# Side-chain edits in a minibinder against a YdhG-like protein

The target is a bacterial YdhG-like domain-containing protein.

Target sequence: MLNYEVFKPEEQPTQAAMEAFMSPEIFALFAALDHDLQETYQIKPKFSYSNCAMNQNIWRGWNIKYQKSGRSFCTIYPQQDYFLALVPGTSFKVRNKENVKEVMLAVALRKEALQAKK

Starting binder sequence: SRAIERELARTWREYLRVREEFAELAVRLGAGGEIDDPDYHRMSRRLDRMRNRVVSLLARLQQ

The predicted pose of the binder on its target:
């Protein structure tokens, strides 16, 4: 079952519900990435809902946004056996620790591009 | 540093392309088992080298 099929737009999931939805291994990867994003960039995550049905609804549902000063750095769409990480211009299906490292690298590149401006 | 920015962007795009090829290779070699294939290991090492280069280029921009 996909995220949007379990969590309806009218009711934001609790952290406990999201943890129960994700497999233990995938939740551990998410927790590590969340910790690294908050520690490195001092960004507090926020839940958001997307109604995008494109690409077989993979970008639909409750998601977790990491934004600072109105700029998106990363958006996470939890699923049961992976999570999607969207960094503007790139997306990752995260299933292991190497994928987490790739997302952190993509976010670093995003930050550098925003600072360069032009 | 614009030369570094362009090289970084080019290297990152190539990394993502090779990563996709590597994923396709892994599918062809079989689901879920240990992979003992020279092409698989060669491509894995190539991806490692490309990641290291991206990190190095990024560090030069951030000096």
């Amino acid at each position: 079952m996909l995220n949007y099929e379990v969590f309806k737009p009218e009711e934001q999931p609790t952290q406990a519900a999201m943890e129960a939805f994700m497999s233990p291994e995938i939740f551990a990867l998410f927790a590590a990435l969340d910790h690294d994003l908050q520690e490195t960039y001092q960004i507090k995550p926020k839940f958001s809902y997307s109604n995008c049905a494109m690409n077989q609804n993979i970008w639909r549902g409750w998601n977790i946004k990491y934004q600072k000063s109105g700029r998106s750095f990363c958006t996470i769409y939890p699923q049961q056996d992976y999570f999607l990480a969207l960094v503007p211009g790139t997306s990752f299906k995260v299933r292991n620790k190497e994928n987490v490292k790739e997302v952190m690298l993509a976010v670093a590149l995003r930050k550098e591009a925003l600072q360069a401006k032009k | 540093s614009r030369a570094i920015e362009r090289e970084l962007a080019r290297t990152w795009r190539e990394y993502l392309r090779v990563r996709e090829e590597f994923a396709e290779l892994a599918v062809r070699l079989g689901a879920g088992g240990e992979i003992d294939d020279p092409d698989y290991h060669r491509m894995s090492r190539r991806l490692d080298r490309m990641r290291n280069r991206v990190v190095s280029l990024l560090a030069r921009l951030q000096q």

All structures and binding outcomes here are computed predictions, and none has been measured.

## Glu102 and the surrounding helix face

Trial 1 changes binder Arg19 to Val, and the predicted verdict is a loss against the starting design, which is the current lead. Arg19, on the binder's first helix, lies against target Glu102 and forms a salt bridge with it. Valine has neither the reach nor the charge to do the same, which may account for the loss. The variant has no reliable pose, so its own contacts are unknown.

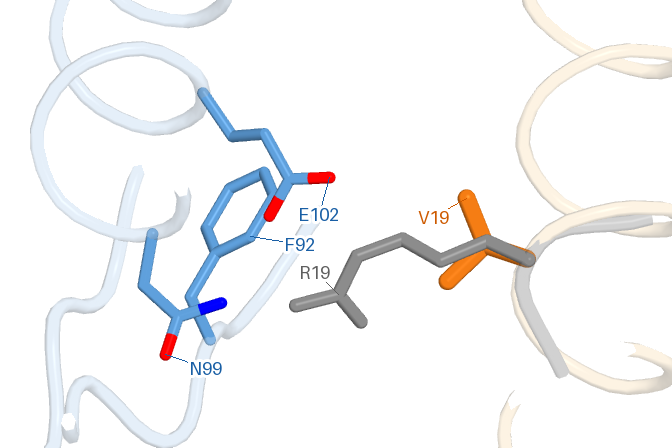
Arg19 to Val, overlaid on the earlier pose near target Phe92, Asn99 and Glu102, with the old side chain gray, the new one orange and target residues blue. Dashes in these pictures mark polar contacts in a single prediction; only those that persist from model to model count as bonds in the text.

Carrying Leu8 to Ile, Leu16 to Tyr and Arg51 to Met, the binder in trial 2 is predicted to bind worse than the current lead. In the lead, Leu8 touches target Leu109, Leu16 rests on target Phe92, and Arg51, on the second helix, pairs with target Glu98. The edits reshape two hydrophobic contacts and remove a charge, but the variant cannot be placed with confidence and no one edit can be blamed.

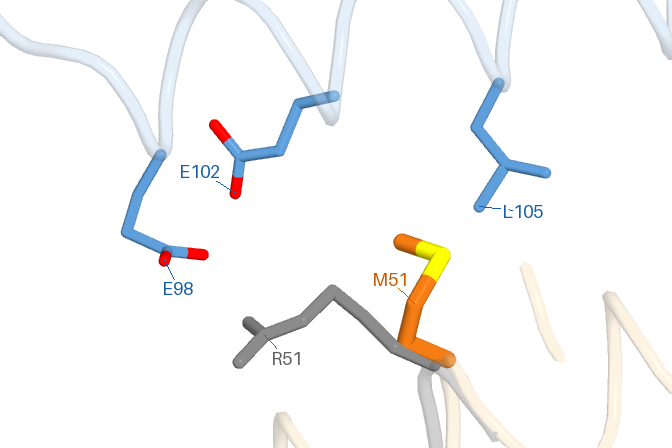
Arg51 to Met, overlaid on the earlier pose near target Glu98, Glu102 and Leu105.

Under Arg51 to Leu, Leu61 to Lys and Gln62 to Asp in trial 3, the computed affinity moves downward. Leucine cannot keep the salt bridge to target Glu98. Near the binder's C-terminus, Leu61 lies against target Glu112 and Gln62 grazes it, so the new aspartate could bring like charges together. With an uncertain pose and three edits at once, the cause stays open.

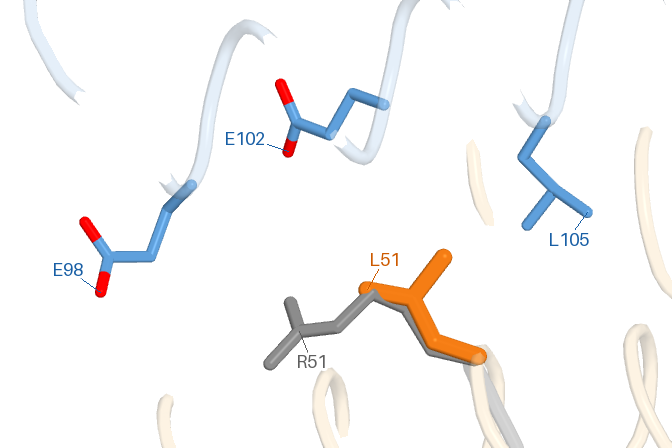
Arg51 to Leu beside target Glu98, Glu102 and Leu105.

Trial 4 combines Tyr15 to Val, Arg19 to Leu and Arg51 to Ala: modelled binding deteriorates versus the current lead. Binder Tyr15 normally hydrogen-bonds to target Glu102, while the two arginines pair with Glu102 and Glu98. No dependable pose emerges, but none of the replacements can offer a polar partner to a carboxylate, a plausible reason for the decline.

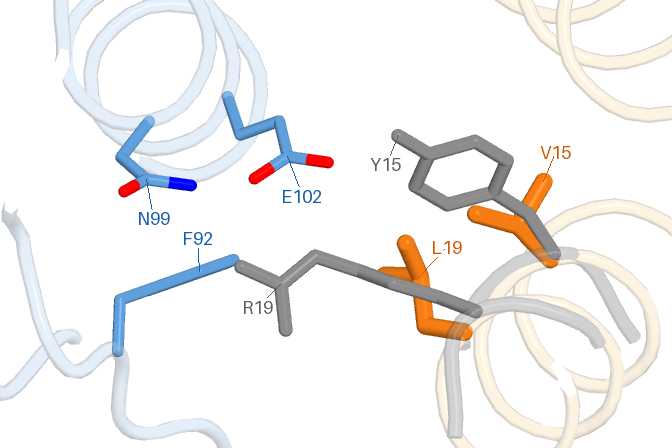
Arg19 to Leu and Tyr15 to Val, overlaid on the earlier pose near target Phe92, Asn99 and Glu102.

In trial 5, Leu61 to Arg produces predicted binding about equivalent to that of the current lead. Simple contact with target Glu112 becomes a salt bridge, and binder Arg51 gains contact with target Leu105. Meanwhile, binder Val54, Val55 and Leu58 lose their respective contacts with target Leu109, Leu105 and Ala108. The new charge pair may be offset by poorer packing along the second helix, and the edit is not kept.

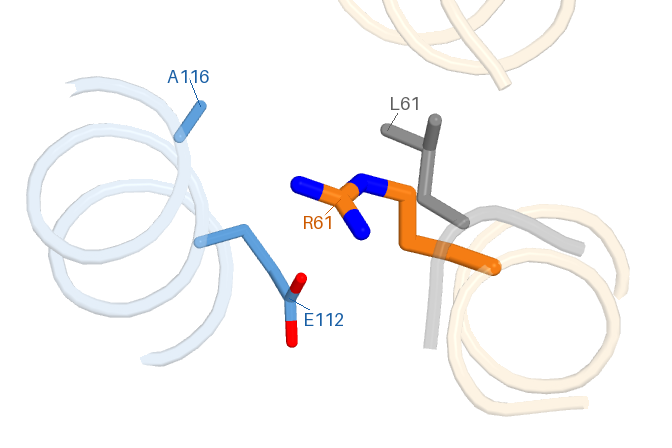
Leu61 to Arg beside target Glu112 and Ala116.

Trial 6 changes binder Arg19 to Ser, and the computed verdict is a loss. Serine is polar, but it is short and uncharged, an unlikely substitute in the salt bridge to target Glu102. Although the pose is unresolved, the result suggests that polarity alone is not enough here.

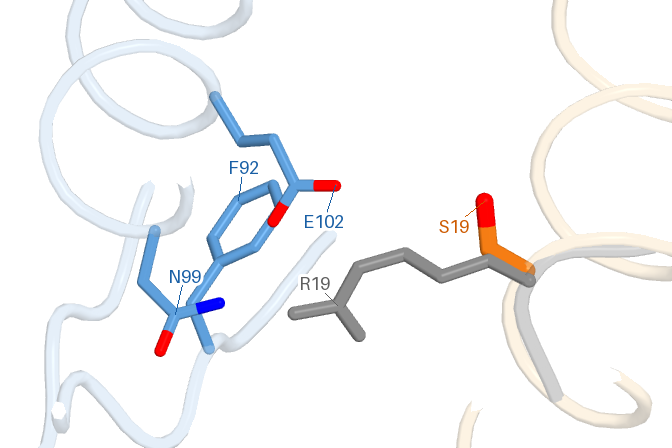
Arg19 to Ser, overlaid on the earlier pose near target Phe92, Asn99 and Glu102.

With Leu8 to Lys, Leu16 to Thr and Arg19 to Thr, the binder in trial 7 is expected to bind worse than the current lead. The leucines that cover target Leu109 and Phe92 become more polar, and the charge facing target Glu102 disappears. Any of these could hurt, and there is no trustworthy pose to help separate them.

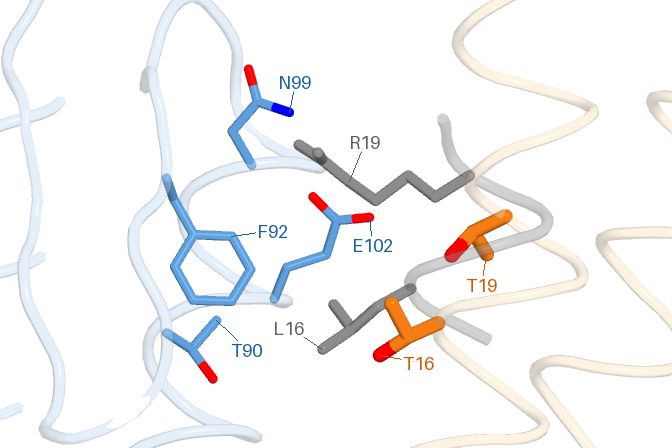
Arg19 to Thr and Leu16 to Thr, overlaid on the earlier pose near target Thr90, Phe92, Asn99 and Glu102.

Under Tyr15 to His alone, in trial 8, the binder's predicted affinity falls. Tyrosine both lies against target Glu102 and hydrogen-bonds to it. Histidine can also donate a hydrogen bond, but its shorter side chain may not span the gap. This remains an inference, since the variant settles into no convincing pose.

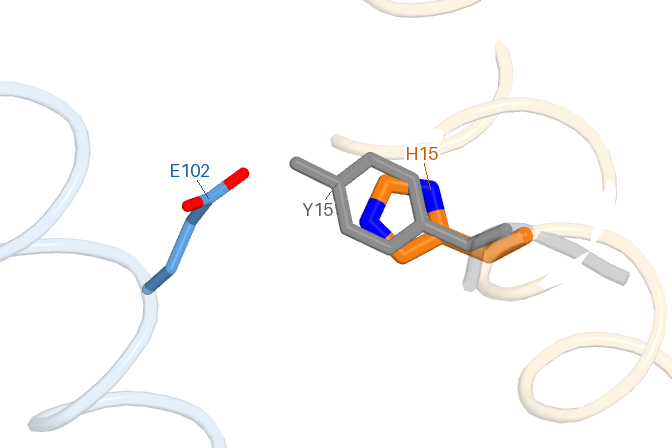
Tyr15 to His, overlaid on the earlier pose near target Glu102.

## Around Phe92, Leu105 and Leu109

Trial 9 brings together Arg51 to Asn, Val55 to Asn and Leu58 to Val: computed binding weakens relative to the current lead. In the lead, Val55 meets target Leu105, and Leu58 spans target Ala108, Leu109 and Glu112. A polar residue at 55 and a shorter one at 58 could cover this largely nonpolar surface less well, while Asn51 gives up the charge facing target Glu98. The pose is uncertain, and the effects cannot be told apart.

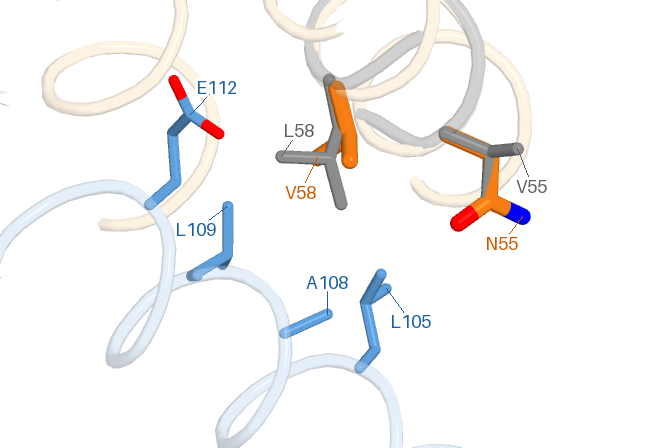
Leu58 to Val and Val55 to Asn, overlaid on the earlier pose near target Leu105, Ala108, Leu109 and Glu112.

In trial 10, Tyr15 to Glu, Val54 to Leu and Leu58 to Phe produce looser predicted binding than the current lead. Glu15 puts a negative charge where tyrosine bonds to target Glu102. Binder Val54 and Leu58 already meet the target helix around Leu109, so larger residues might crowd it. Repulsion and crowding are both plausible, though no reliable structure shows either.

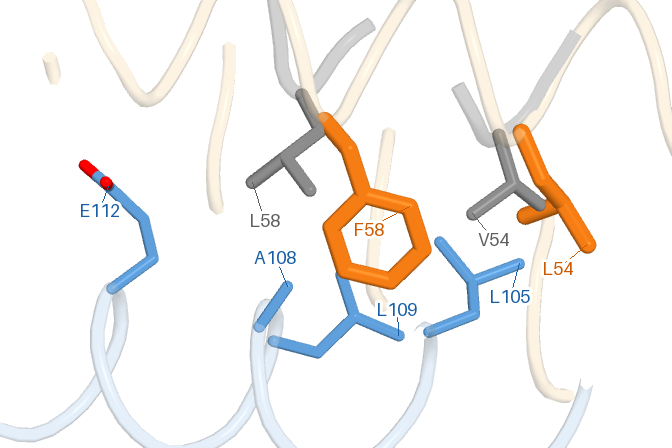
Leu58 to Phe and Val54 to Leu, overlaid on the earlier pose near target Leu105, Ala108, Leu109 and Glu112.

Trial 11 tests Leu16 to Trp, Arg19 to His and Arg51 to His, and the modelled verdict is a loss. Tryptophan adds considerable bulk where Leu16 meets target Phe92. Histidine, mostly uncharged at neutral pH, is unlikely to preserve the salt bridges to target Glu102 and Glu98. The variant cannot be positioned reliably, and the loss belongs to the combination.

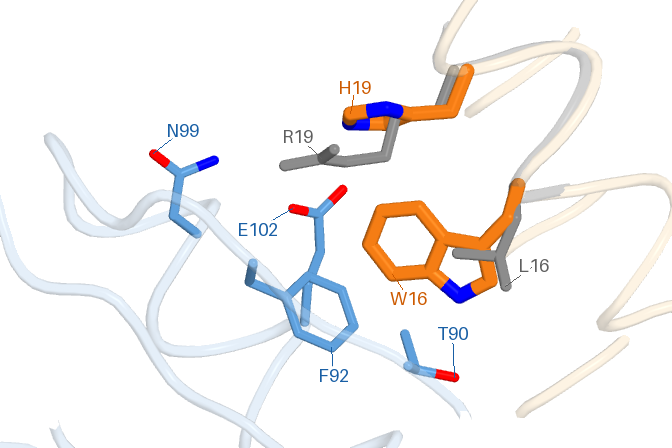
Arg19 to His and Leu16 to Trp, overlaid on the earlier pose near target Thr90, Phe92, Asn99 and Glu102.

Carrying only Trp12 to Leu, the binder in trial 12 is predicted to bind worse than the current lead. Trp12 reaches from Phe92, on a target strand, to Leu105, Ala106 and Leu109 on the target helix. Leucine keeps the hydrophobic character but yields no dependable pose, suggesting that this patch needs the breadth of the indole ring.

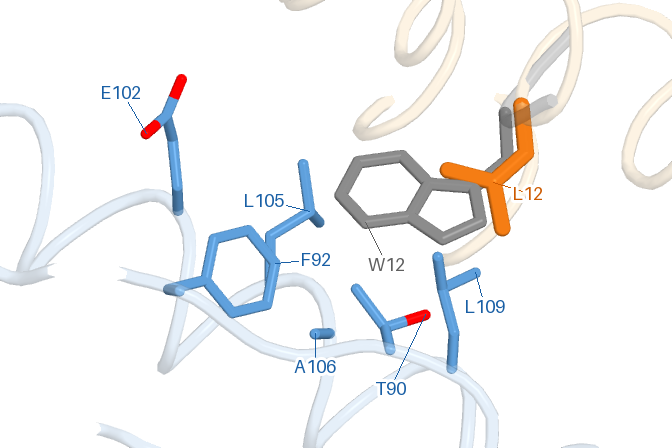
Trp12 to Leu, overlaid on the earlier pose near target Phe92, Leu105, Ala106 and Leu109.

Under Arg19 to Tyr in trial 13, the binder's computed affinity drops. Tyrosine is large and can donate a hydrogen bond, yet it cannot replace the salt bridge to target Glu102, and the pose is again uncertain. Together with valine and serine, it points to positive charge on a long side chain as the useful feature at 19.

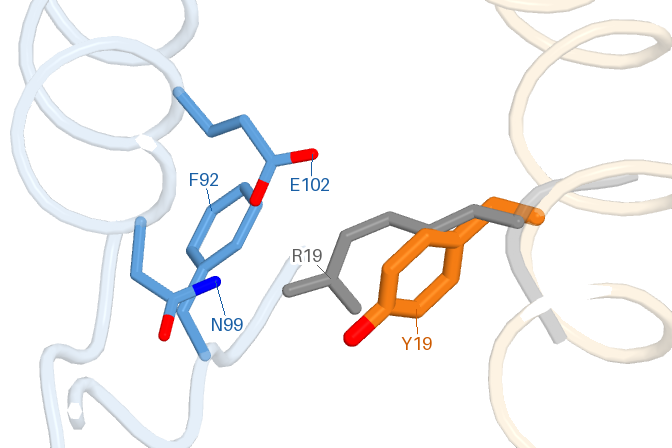
Arg19 to Tyr, overlaid on the earlier pose near target Phe92, Asn99 and Glu102.

## The two ends of the target helix

Trial 14 changes binder Glu5 to Arg: predicted binding improves greatly over the current lead. Glu5, near the start of the first helix, only brushes target Ala116, whereas Arg5 forms a salt bridge with target Glu112. Reversing the charge probably replaces an unfavorable pairing of acids with an attraction. The gain comes even though binder Val54 loses contact with target Leu109, and binder Leu58 with Glu112. This variant becomes the current lead.

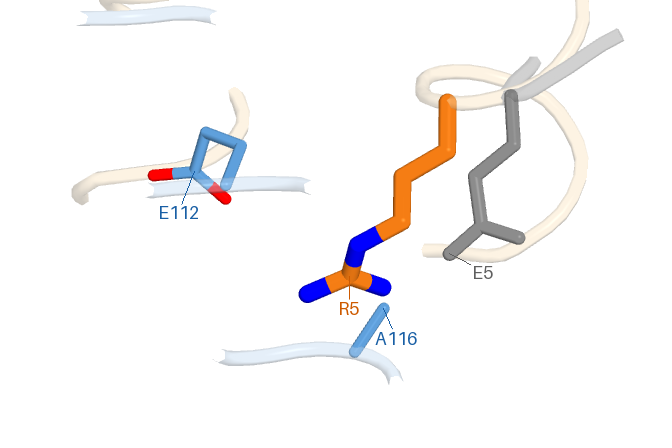
Glu5 to Arg beside target Glu112 and Ala116.

In trial 15, Arg51 to Phe produces tighter modelled binding than the current lead. In that lead, Arg51 contacts target Glu98 and Leu105 and forms a salt bridge with the former. Phe51 instead lies against target Lys101, Glu102 and Leu105. Binder Val54 also regains target Leu109, and binder Leu58 picks up Leu109 and Glu112.

The ring seems to cover the leucine and the nonpolar stems of the charged residues well enough to outweigh the lost salt bridge. Earlier replacements at 51 all come with other edits, so their losses do not show that arginine is needed. Phe51 joins Arg5 in the current lead.

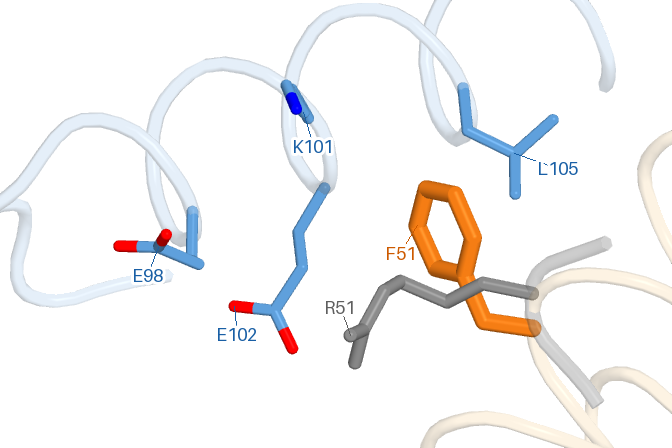
Arg51 to Phe beside target Glu98, Lys101, Glu102 and Leu105.

## The flanks of the hydrophobic patch

Trial 16 changes binder Val55 to Phe, and the predicted verdict is a loss. Valine sits against target Leu105, while the larger phenylalanine makes only glancing contact. The ring apparently cannot turn its extra surface into useful packing from this position.

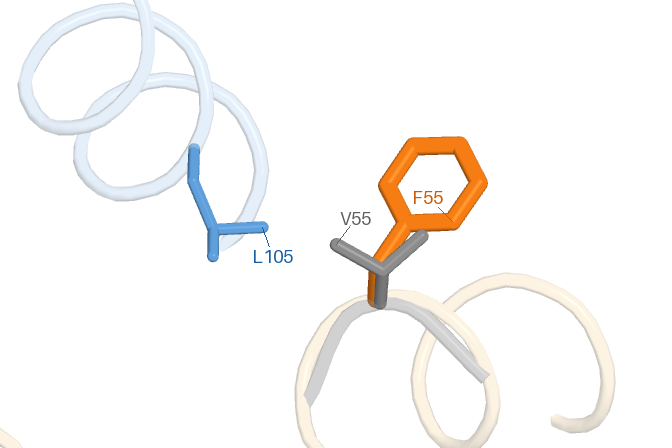
Val55 to Phe beside target Leu105.

With Arg19 to Leu, the binder in trial 17 is expected to bind worse than the current lead. Arg19 now touches target Phe92 as well as pairing with Glu102. Leucine stays against Glu102 but loses both the salt bridge and the Phe92 contact, supporting the inference that charge and reach matter here.

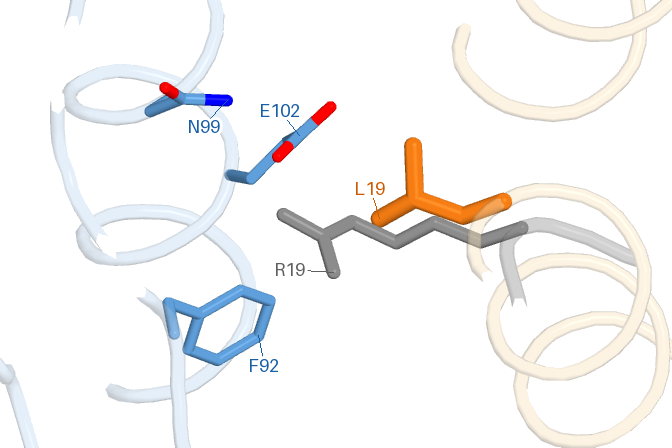
Arg19 to Leu beside target Phe92, Asn99 and Glu102.

Under Leu58 to Tyr in trial 18, the binder's modelled affinity declines. Leucine contacts target Leu109 and Glu112, whereas tyrosine contacts Ala108 and Leu109, and binder Val54 loses its hold on Leu109. The bulkier ring may disturb the fit of the neighboring helical turn.

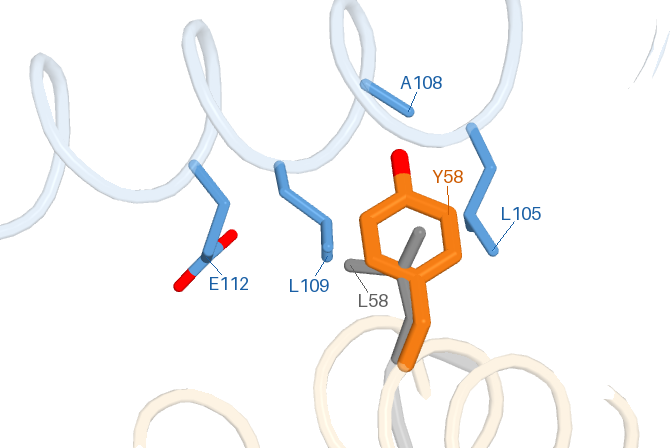
Leu58 to Tyr beside target Leu105, Ala108, Leu109 and Glu112.

Trial 19 combines Leu8 to Ile, Phe22 to Arg and Val55 to Ala: computed binding improves over the current lead. Binder Ile8 keeps the contact with target Leu109, position 22 has no consistent target contact before or after, and Ala55 only skims target Leu105, which valine rests against. These contacts do not explain the gain, and no single edit can take the credit. All three are carried forward.

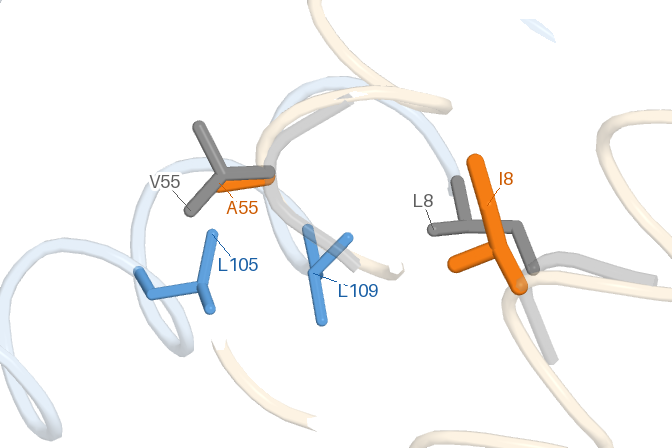
Leu8 to Ile and Val55 to Ala beside target Leu105 and Leu109.

## The interface as a whole

The best design overall is that of trial 19, carrying Glu5 to Arg, Leu8 to Ile, Phe22 to Arg, Arg51 to Phe and Val55 to Ala. It is predicted to bind far better than the start, and its interface is modelled with confidence.

Final binder sequence: SRAIRREIARTWREYLRVREERAELAVRLGAGGEIDDPDYHRMSRRLDRMFNRVASLLARLQQ

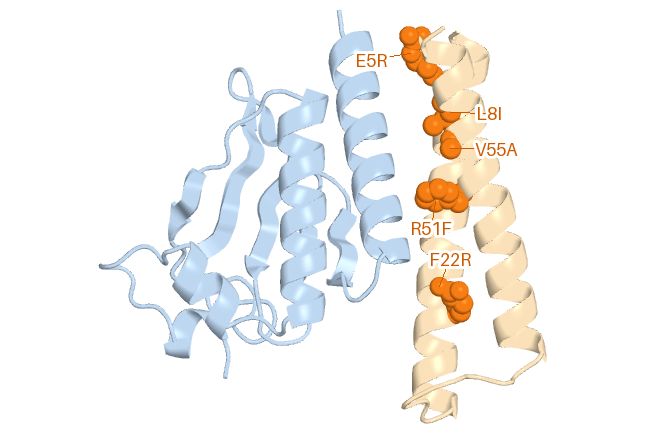
The final complex, with the target pale blue, the binder pale orange and side chains that differ from the start shown as orange spheres.

The predictions favor a hydrophobic center flanked by partners for the target's glutamates. On the binder's first helix, this means the broad ring of Trp12 over target Phe92, Leu105, Ala106 and Leu109, with aliphatic residues at 8 and 16 beside it. Target Glu102 is best served by a hydrogen bond from Tyr15 and a salt bridge from Arg19. Target Glu112 favors arginine at binder position 5, whereas arginine at 61 brings no net gain.

On the second helix, the predictions favor phenylalanine at 51, leucine at 58 and a small side chain at 55, with Val54 retained against the target's leucines. They argue against glutamate at 5, shrinking Trp12 or Tyr15, removing the positive charge at 19, and placing aromatic bulk at 55 or 58.